Engineer: The surface this nanobody covers is mostly helical, mixing hydrophobic and charged side chains. It belongs to an ABM domain-containing protein from Pseudomonadota.

Target sequence: MWAVTRSIKFQNKLAKEAIINALKSRSKDMFQDGDMIIRAFTNVTENSIEIFHLFKNKEYVNKQRAGWTNQFWQDIREMGGTVSFTEGECEVEYSPRIDLKDFSKIE

Starting nanobody: QVQLQESGGGLVQPGGSLRLSCAASGFVSSLESMRWYRQAPGEEREFVAFIFLKNSLSNYADSVKGRFTISRDNGKNTLYLQMNSLKPEDTAVYFCVARHSPGSPSWGQGTQVTVSS

In silico complex, binder last:
Amino acid sequence: MWAVTRSIKFQNKLAKEAIINALKSRSKDMFQDGDMIIRAFTNVTENSIEIFHLFKNKEYVNKQRAGWTNQFWQDIREMGGTVSFTEGECEVEYSPRIDLKDFSKIE
Amino acid sequence: QVQLQESGGGLVQPGGSLRLSCAASGFVSSLESMRWYRQAPGEEREFVAFIFLKNSLSNYADSVKGRFTISRDNGKNTLYLQMNSLKPEDTAVYFCVARHSPGSPSWGQGTQVTVSS
Repeated sequence: MWAVTRSIKFQNKLAKEAIINALKSRSKDMFQDGDMIIRAFTNVTENSIEIFHLFKNKEYVNKQRAGWTNQFWQDIREMGGTVSFTEGECEVEYSPRIDLKDFSKIE
Repeated sequence: QVQLQESGGGLVQPGGSLRLSCAASGFVSSLESMRWYRQAPGEEREFVAFIFLKNSLSNYADSVKGRFTISRDNGKNTLYLQMNSLKPEDTAVYFCVARHSPGSPSWGQGTQVTVSS
């Protein structure tokens, strides 16, 4: 599995709301393709978030970067925000007390 | 695909005004954001103004704040740049650029703005 964490500062709350809504509008397609496994939004401050993405492998991330994704992050910069990220191979542990869908269905 | 066509460029005296237009056609329902860039001869392309289409949230380069206004026509797929208090350093080719999903950004061909006495 491959994880990408993005740290985003917005100039204002309206910019933060617009970007979160834009990301959420695509959630169904990203999960249905089996390429995105988990997305988590951490409200770090009033005008900043951290976004955790977990993907099945790095190939999916590279495919998105070859598409529209780089310009999407550029929108944030042109709104007056900042974007940085870290990424790497990710081993997942989870509680046996949670009912997660079978991850083996995700290619 | 989205196609963009700029218009409204021309020659104007310092302190004058111009209104640039950018008409979008094709798959316009996919548009998410639009912006203006400018490029003077021998210089790198420079950000001018940005608008997020869903909520009209906008932002400007410091060099044009208070003088330029980005807007869109209600019910039309046309982006505007109102440029007031024009200065010689505003002389450039102005490009309209749209981000849409999916695909690479769409670029207009540019419109020349010349500020000279």

How do they meet?

Analyst: All structures and outcomes here are computed predictions, not observations. Numbering runs sequentially along each chain, without an antibody scheme. The binder's Arg35 forms salt bridges with target Asp75 and Glu78, its CDR2 loop covers target Met79, and its CDR3 reaches target Arg26 and Gln71.

Engineer: What does the first step, p.Asn55Ile/p.Pro102Phe/p.Pro105Leu, do to the binder?

Analyst: It outperforms the start in silico and becomes the current lead. In CDR2, Ile55 rests against target Ala18, which asparagine only grazed. In CDR3, Phe102 reaches target Arg26, while Leu105 keeps proline's contact with target Gln71. Added hydrophobic surface may help, though no single change can be credited.

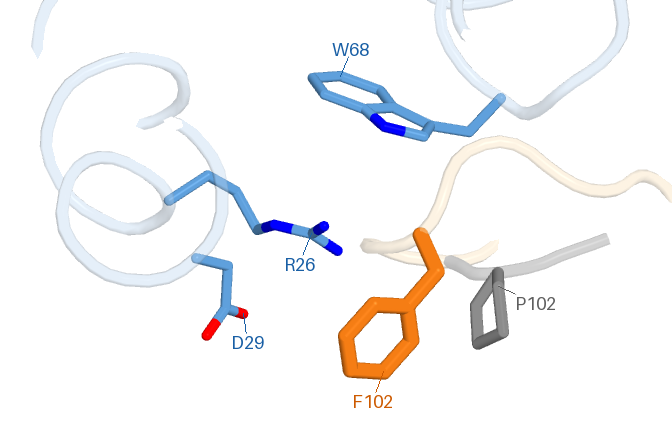
The change p.Pro102Phe, old side chain gray and new orange, with target Arg26, Asp29 and Trp68 in blue. In every panel, a dashed line is a polar contact in that particular model; the text goes by what most predictions agree on, which may be fewer bonds.

Engineer: And p.Ser33Phe/p.Ser101Met?

Analyst: This outperforms the current lead in silico, and both changes carry forward. In CDR1, Phe33 trades a hydrogen bond to target Asp75 for packing against Asp75 and Met79. Where serine made little contact, CDR3's Met101 meets target Ile19, Ala22 and Phe72, a nonpolar patch that plausibly suits its flexible chain.

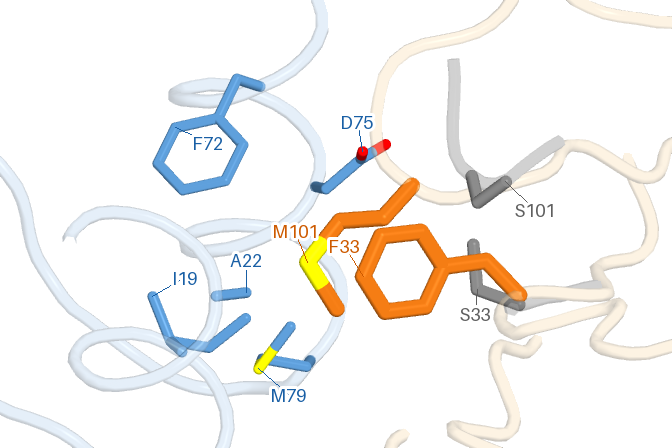
The changes p.Ser33Phe/p.Ser101Met with target Ile19, Ala22, Phe72, Asp75 and Met79.

Engineer: What about p.Phe102His/p.Leu105Ala?

Analyst: It underperforms in silico and is dropped. In the current lead, Phe102 touches target Ala22, Arg26, Trp68 and Phe72; the more polar histidine keeps only Arg26 and Trp68. Alanine loses target Gln71, probably for lack of reach.

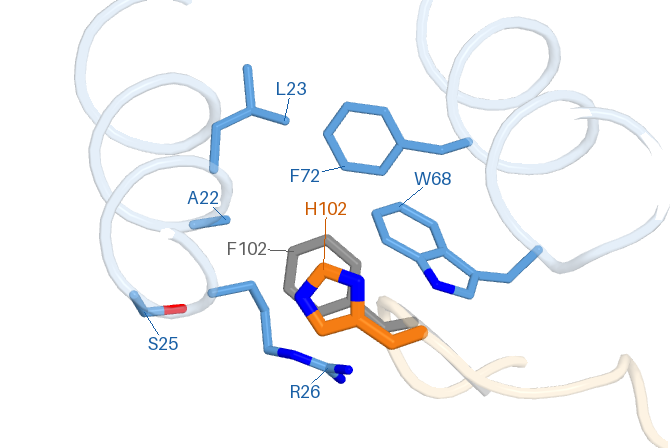
The change p.Phe102His with target Ala22, Arg26, Trp68 and Phe72.

Engineer: How does p.Phe33Tyr/p.Arg99Ala fare?

Analyst: It underperforms heavily in silico. No reliable pose emerges, so the cause is uncertain. Tyrosine adds a hydroxyl to the ring beside target Asp75 and Met79, while alanine removes CDR3's salt bridge to Asp75.

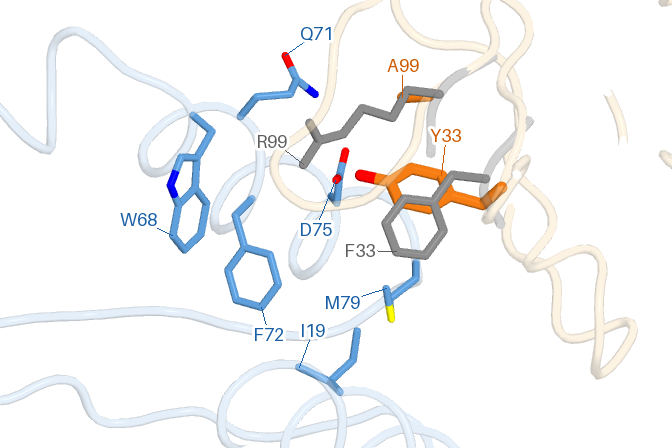
The changes p.Phe33Tyr/p.Arg99Ala, overlaid on the earlier pose, with target Gln71, Asp75 and Met79.

Engineer: And p.Ile55Lys/p.Met101Ile?

Analyst: In silico, the pair underperforms by a wide margin. Lys55 keeps target Leu14 but loses Ala15, bringing charge to a nonpolar spot. Ile101 keeps target Ala22 and Phe72 but loses Ile19, suggesting that a branched chain lacks methionine's reach.

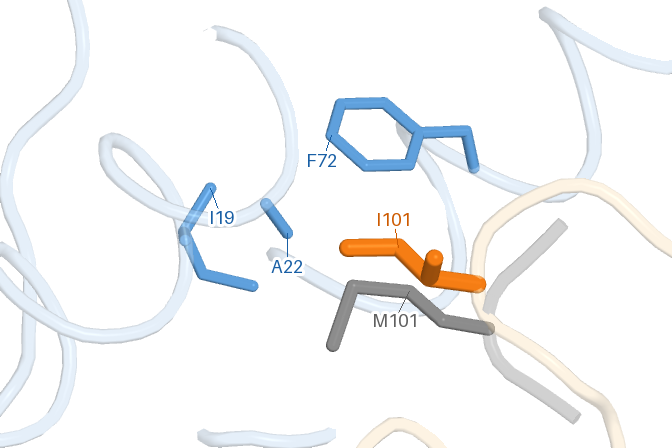
The change p.Met101Ile with target Ile19, Ala22 and Phe72.

Engineer: What comes of p.Phe52Met/p.Phe102Val?

Analyst: It underperforms the current lead in silico. CDR2's Met52 holds target Ala18 and Ile19 but gives up Met79, and Val102 loses target Ala22 and Phe72. Neighboring contacts shift both ways, apparently without compensating for the missing rings.

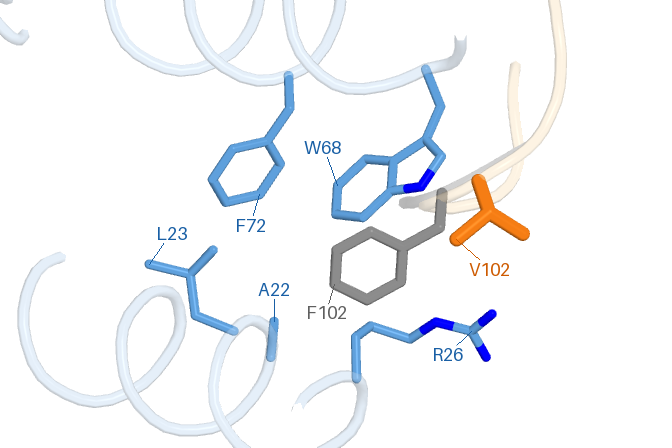
The change p.Phe102Val with target Ala22, Arg26, Trp68 and Phe72.

Engineer: And p.Phe52Pro/p.Arg99Lys?

Analyst: This step underperforms badly in silico, with no dependable placement to interpret. Proline removes the ring lying against target Ala18, Ile19 and Met79 and may distort CDR2. Lysine preserves the charge that paired with target Asp75, though with different geometry.

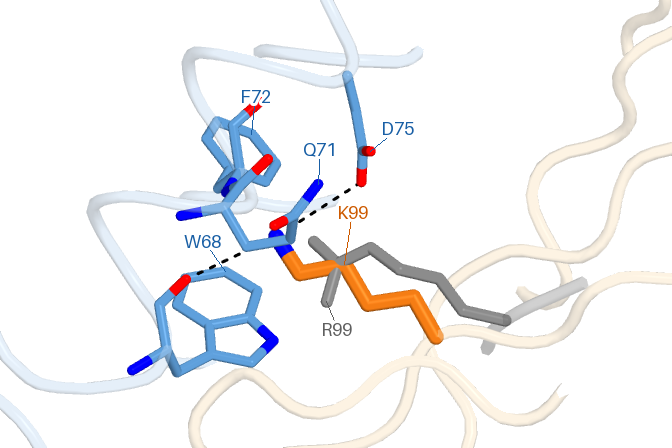
The change p.Arg99Lys with target Trp68, Gln71, Phe72 and Asp75.

Engineer: What about p.Leu57Phe/p.Met101Gly/p.Phe102Tyr?

Analyst: Together they greatly underperform in silico, and the pose is unresolved. Glycine removes the side chain covering target Ile19, Ala22 and Phe72. The others add bulk near target Gln11 and Met79 and a hydroxyl near target Trp68. Any could contribute.

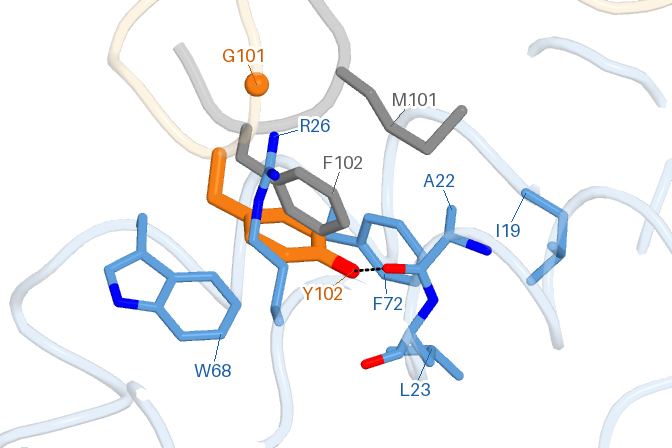
The changes p.Met101Gly/p.Phe102Tyr with target Ile19, Ala22, Arg26, Trp68 and Phe72.

Engineer: How does p.Phe50Gln/p.Ile55Val compare?

Analyst: It underperforms sharply in silico. CDR2 loses a ring against target Asp75, Glu78 and Met79, and a methyl group near target Leu14 and Ala15. Without a trustworthy pose, poorer packing is only a guess.

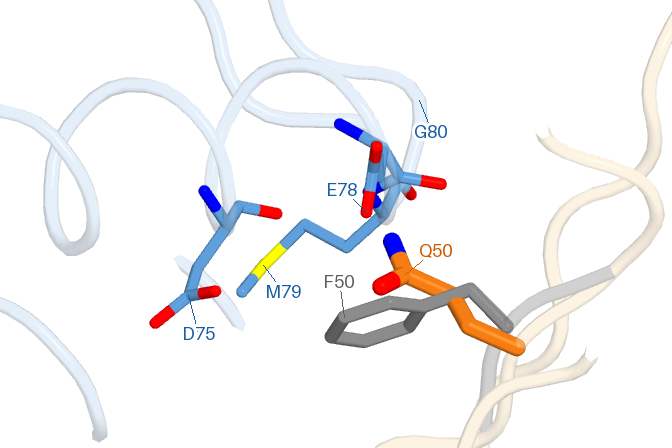
The change p.Phe50Gln, overlaid on the earlier pose, with target Asp75, Glu78 and Met79.

Engineer: And p.Ile55Val/p.Leu57Gly?

Analyst: That also underperforms by far in silico. Val55 loses target Ala15, while Gly57 loses target Met79 and only brushes Gln11. The binder's unchanged Phe52 slips from target Ala18 and Ile19 to Ala15, so these CDR2 side chains may position one another.

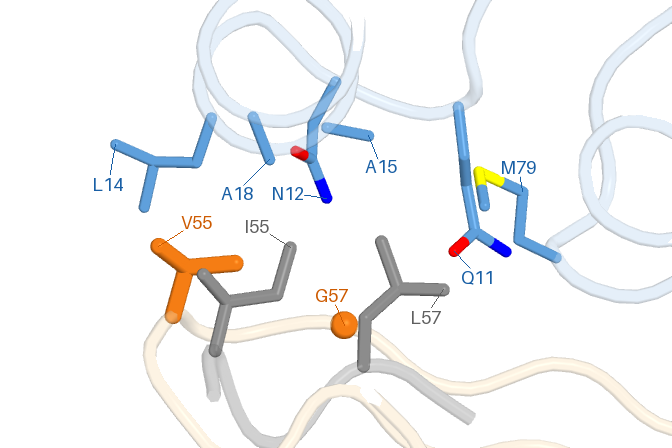
The changes p.Ile55Val/p.Leu57Gly with target Gln11, Leu14, Ala15 and Met79.

Engineer: What does p.Phe52Leu/p.Leu57Asp/p.Ser58Leu do?

Analyst: In silico, it underperforms severely. Leu52 retains only target Met79. Asp57 exchanges leucine's packing for a hydrogen bond to target Asn12, and binder position 58 loses its backbone hydrogen bond to target Gln11. The new polar contact seems poor compensation.

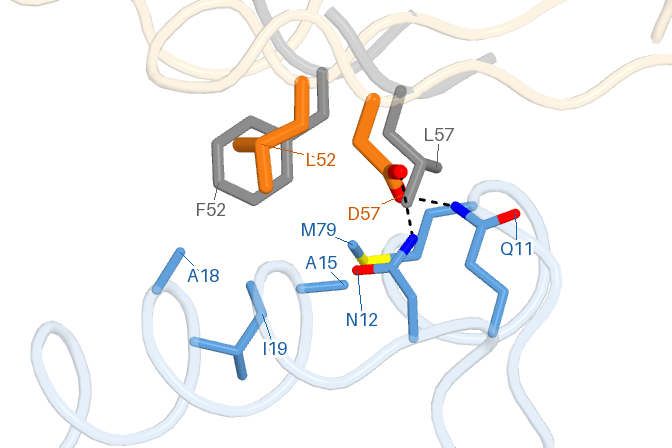
The changes p.Phe52Leu/p.Leu57Asp with target Gln11, Asn12, Ala18, Ile19 and Met79.

Engineer: And p.Phe52Trp/p.Arg99Ser?

Analyst: It roughly matches the current lead in silico and is not kept. Trp52 retains phenylalanine's contacts and adds target Ala15, while Ser99 gives up the salt bridge to target Asp75. The effects may cancel, or both may be small.

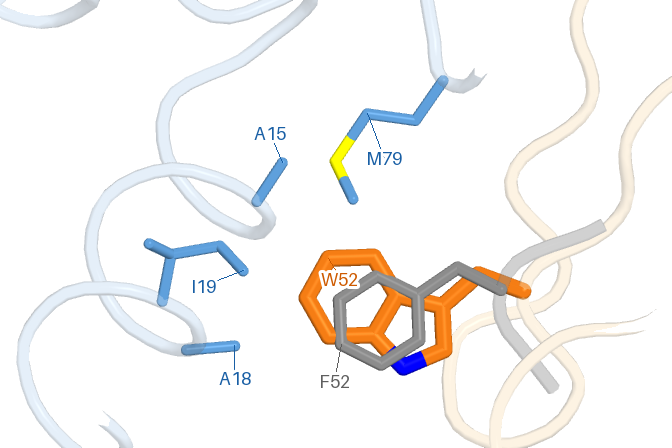
The change p.Phe52Trp with target Ala15, Ala18, Ile19 and Met79.

Engineer: How about p.Arg35Met/p.Phe50Ile/p.Arg99Lys?

Analyst: This set strongly underperforms in silico and cannot be placed reliably. Neutral methionine cannot reproduce CDR1's salt bridges to target Asp75 and Glu78, and isoleucine removes the ring beside them. Their effects cannot be separated from the lysine's.

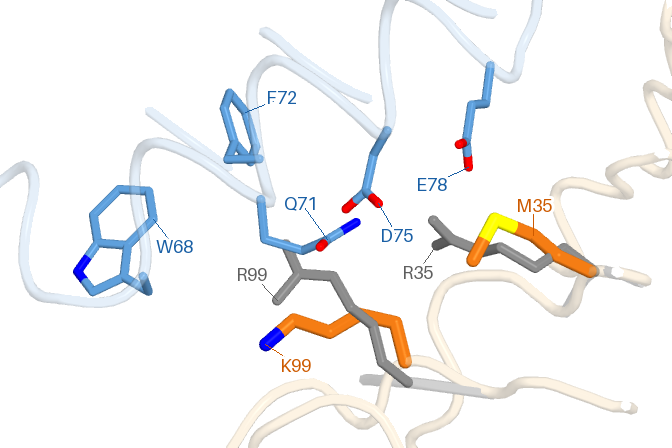
The changes p.Arg35Met/p.Arg99Lys, overlaid on the earlier pose, with target Gln71, Asp75 and Glu78.

Engineer: And p.Asn59Gln/p.Arg99Leu?

Analyst: It underperforms by a large margin in silico, leaving the pose uncertain. CDR2's Asn59 hydrogen-bonds to the backbone of target Glu78, a fit that longer glutamine might spoil. Leucine also replaces a charged partner of target Asp75 with a nonpolar one.

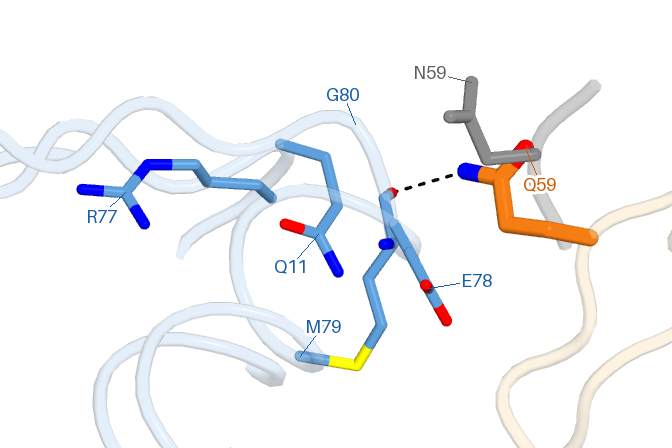
The change p.Asn59Gln with target Glu78, Met79 and Gly80.

Engineer: What happens with p.Leu57Thr/p.Phe102Ser?

Analyst: The variant greatly underperforms in silico. Thr57 loses target Met79, and Ser102 swaps broad aromatic packing for a hydrogen bond to target Arg26. Binder Met101 also loses target Ile19. Small polar groups seem to leave too much hydrophobic surface uncovered.

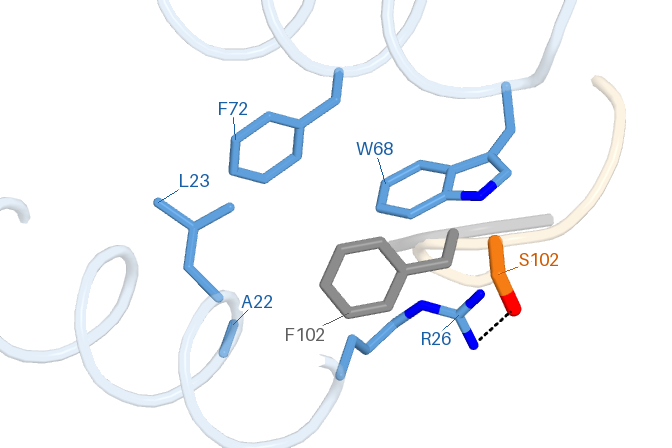
The change p.Phe102Ser with target Ala22, Arg26, Trp68 and Phe72.

Engineer: And p.Glu32Asp/p.Arg99Ser?

Analyst: In silico it outperforms the current lead, unchanged since the second step, and replaces it. Neither glutamate nor aspartate at CDR1 position 32 steadily touches the target, and Ser99 gives up arginine's contacts with target Gln71 and Asp75. The contacts do not explain this gain.

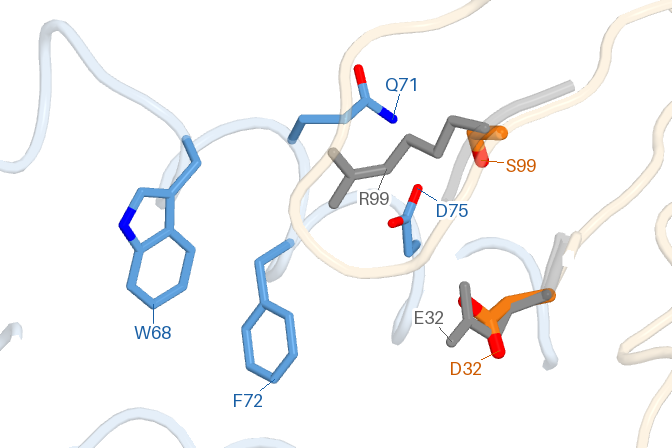
The changes p.Glu32Asp/p.Arg99Ser with target Trp68, Gln71, Phe72 and Asp75.

Engineer: What about p.Phe33Trp/p.Phe50Trp?

Analyst: It underperforms heavily in silico and yields no credible pose. Both phenylalanines sit against target Met79, so larger rings together may overcrowd that spot.

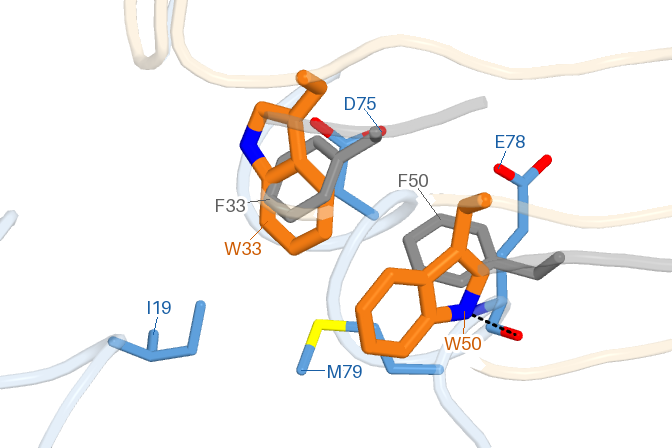
The changes p.Phe33Trp/p.Phe50Trp with target Ile19, Asp75, Glu78 and Met79.

Engineer: Which design is best overall?

Analyst: The one carrying p.Glu32Asp/p.Ser33Phe/p.Asn55Ile/p.Arg99Ser/p.Ser101Met/p.Pro102Phe/p.Pro105Leu. It far outperforms the start in silico, with a confidently predicted interface.

Its sequence: QVQLQESGGGLVQPGGSLRLSCAASGFVSSLDFMRWYRQAPGEEREFVAFIFLKISLSNYADSVKGRFTISRDNGKNTLYLQMNSLKPEDTAVYFCVASHMFGSLSWGQGTQVTVSS

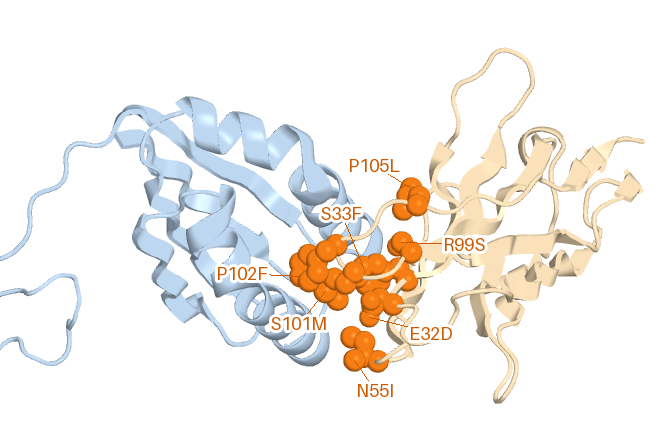
The whole final complex, target pale blue and binder pale orange, with side chains that differ from the start as orange spheres.

Engineer: So what does this target want from a binder?

Analyst: The predictions favor broad hydrophobic coverage around polar anchors, though grouped changes make each position's role an inference. Binder Phe33, Phe50, Phe52 and Leu57 surround target Met79, and binder Ile55 covers target Leu14 and Ala15. In CDR3, long, flexible Met101 and aromatic Phe102 span target Ile19, Ala22, Trp68 and Phe72, while binder Leu105 meets target Gln71.

The favored anchors are the binder's positive Arg35 at target Asp75 and Glu78, its Tyr37 and Asn59 hydrogen-bonding to that glutamate with framework Phe47 alongside, and its Ser58 backbone hydrogen bond to target Gln11. Binder position 99 can do without its salt bridge, and 52 may accept tryptophan.

The predictions disfavor shrinking the packing side chains, making them polar or charged, or enlarging binder positions 33 and 50 together.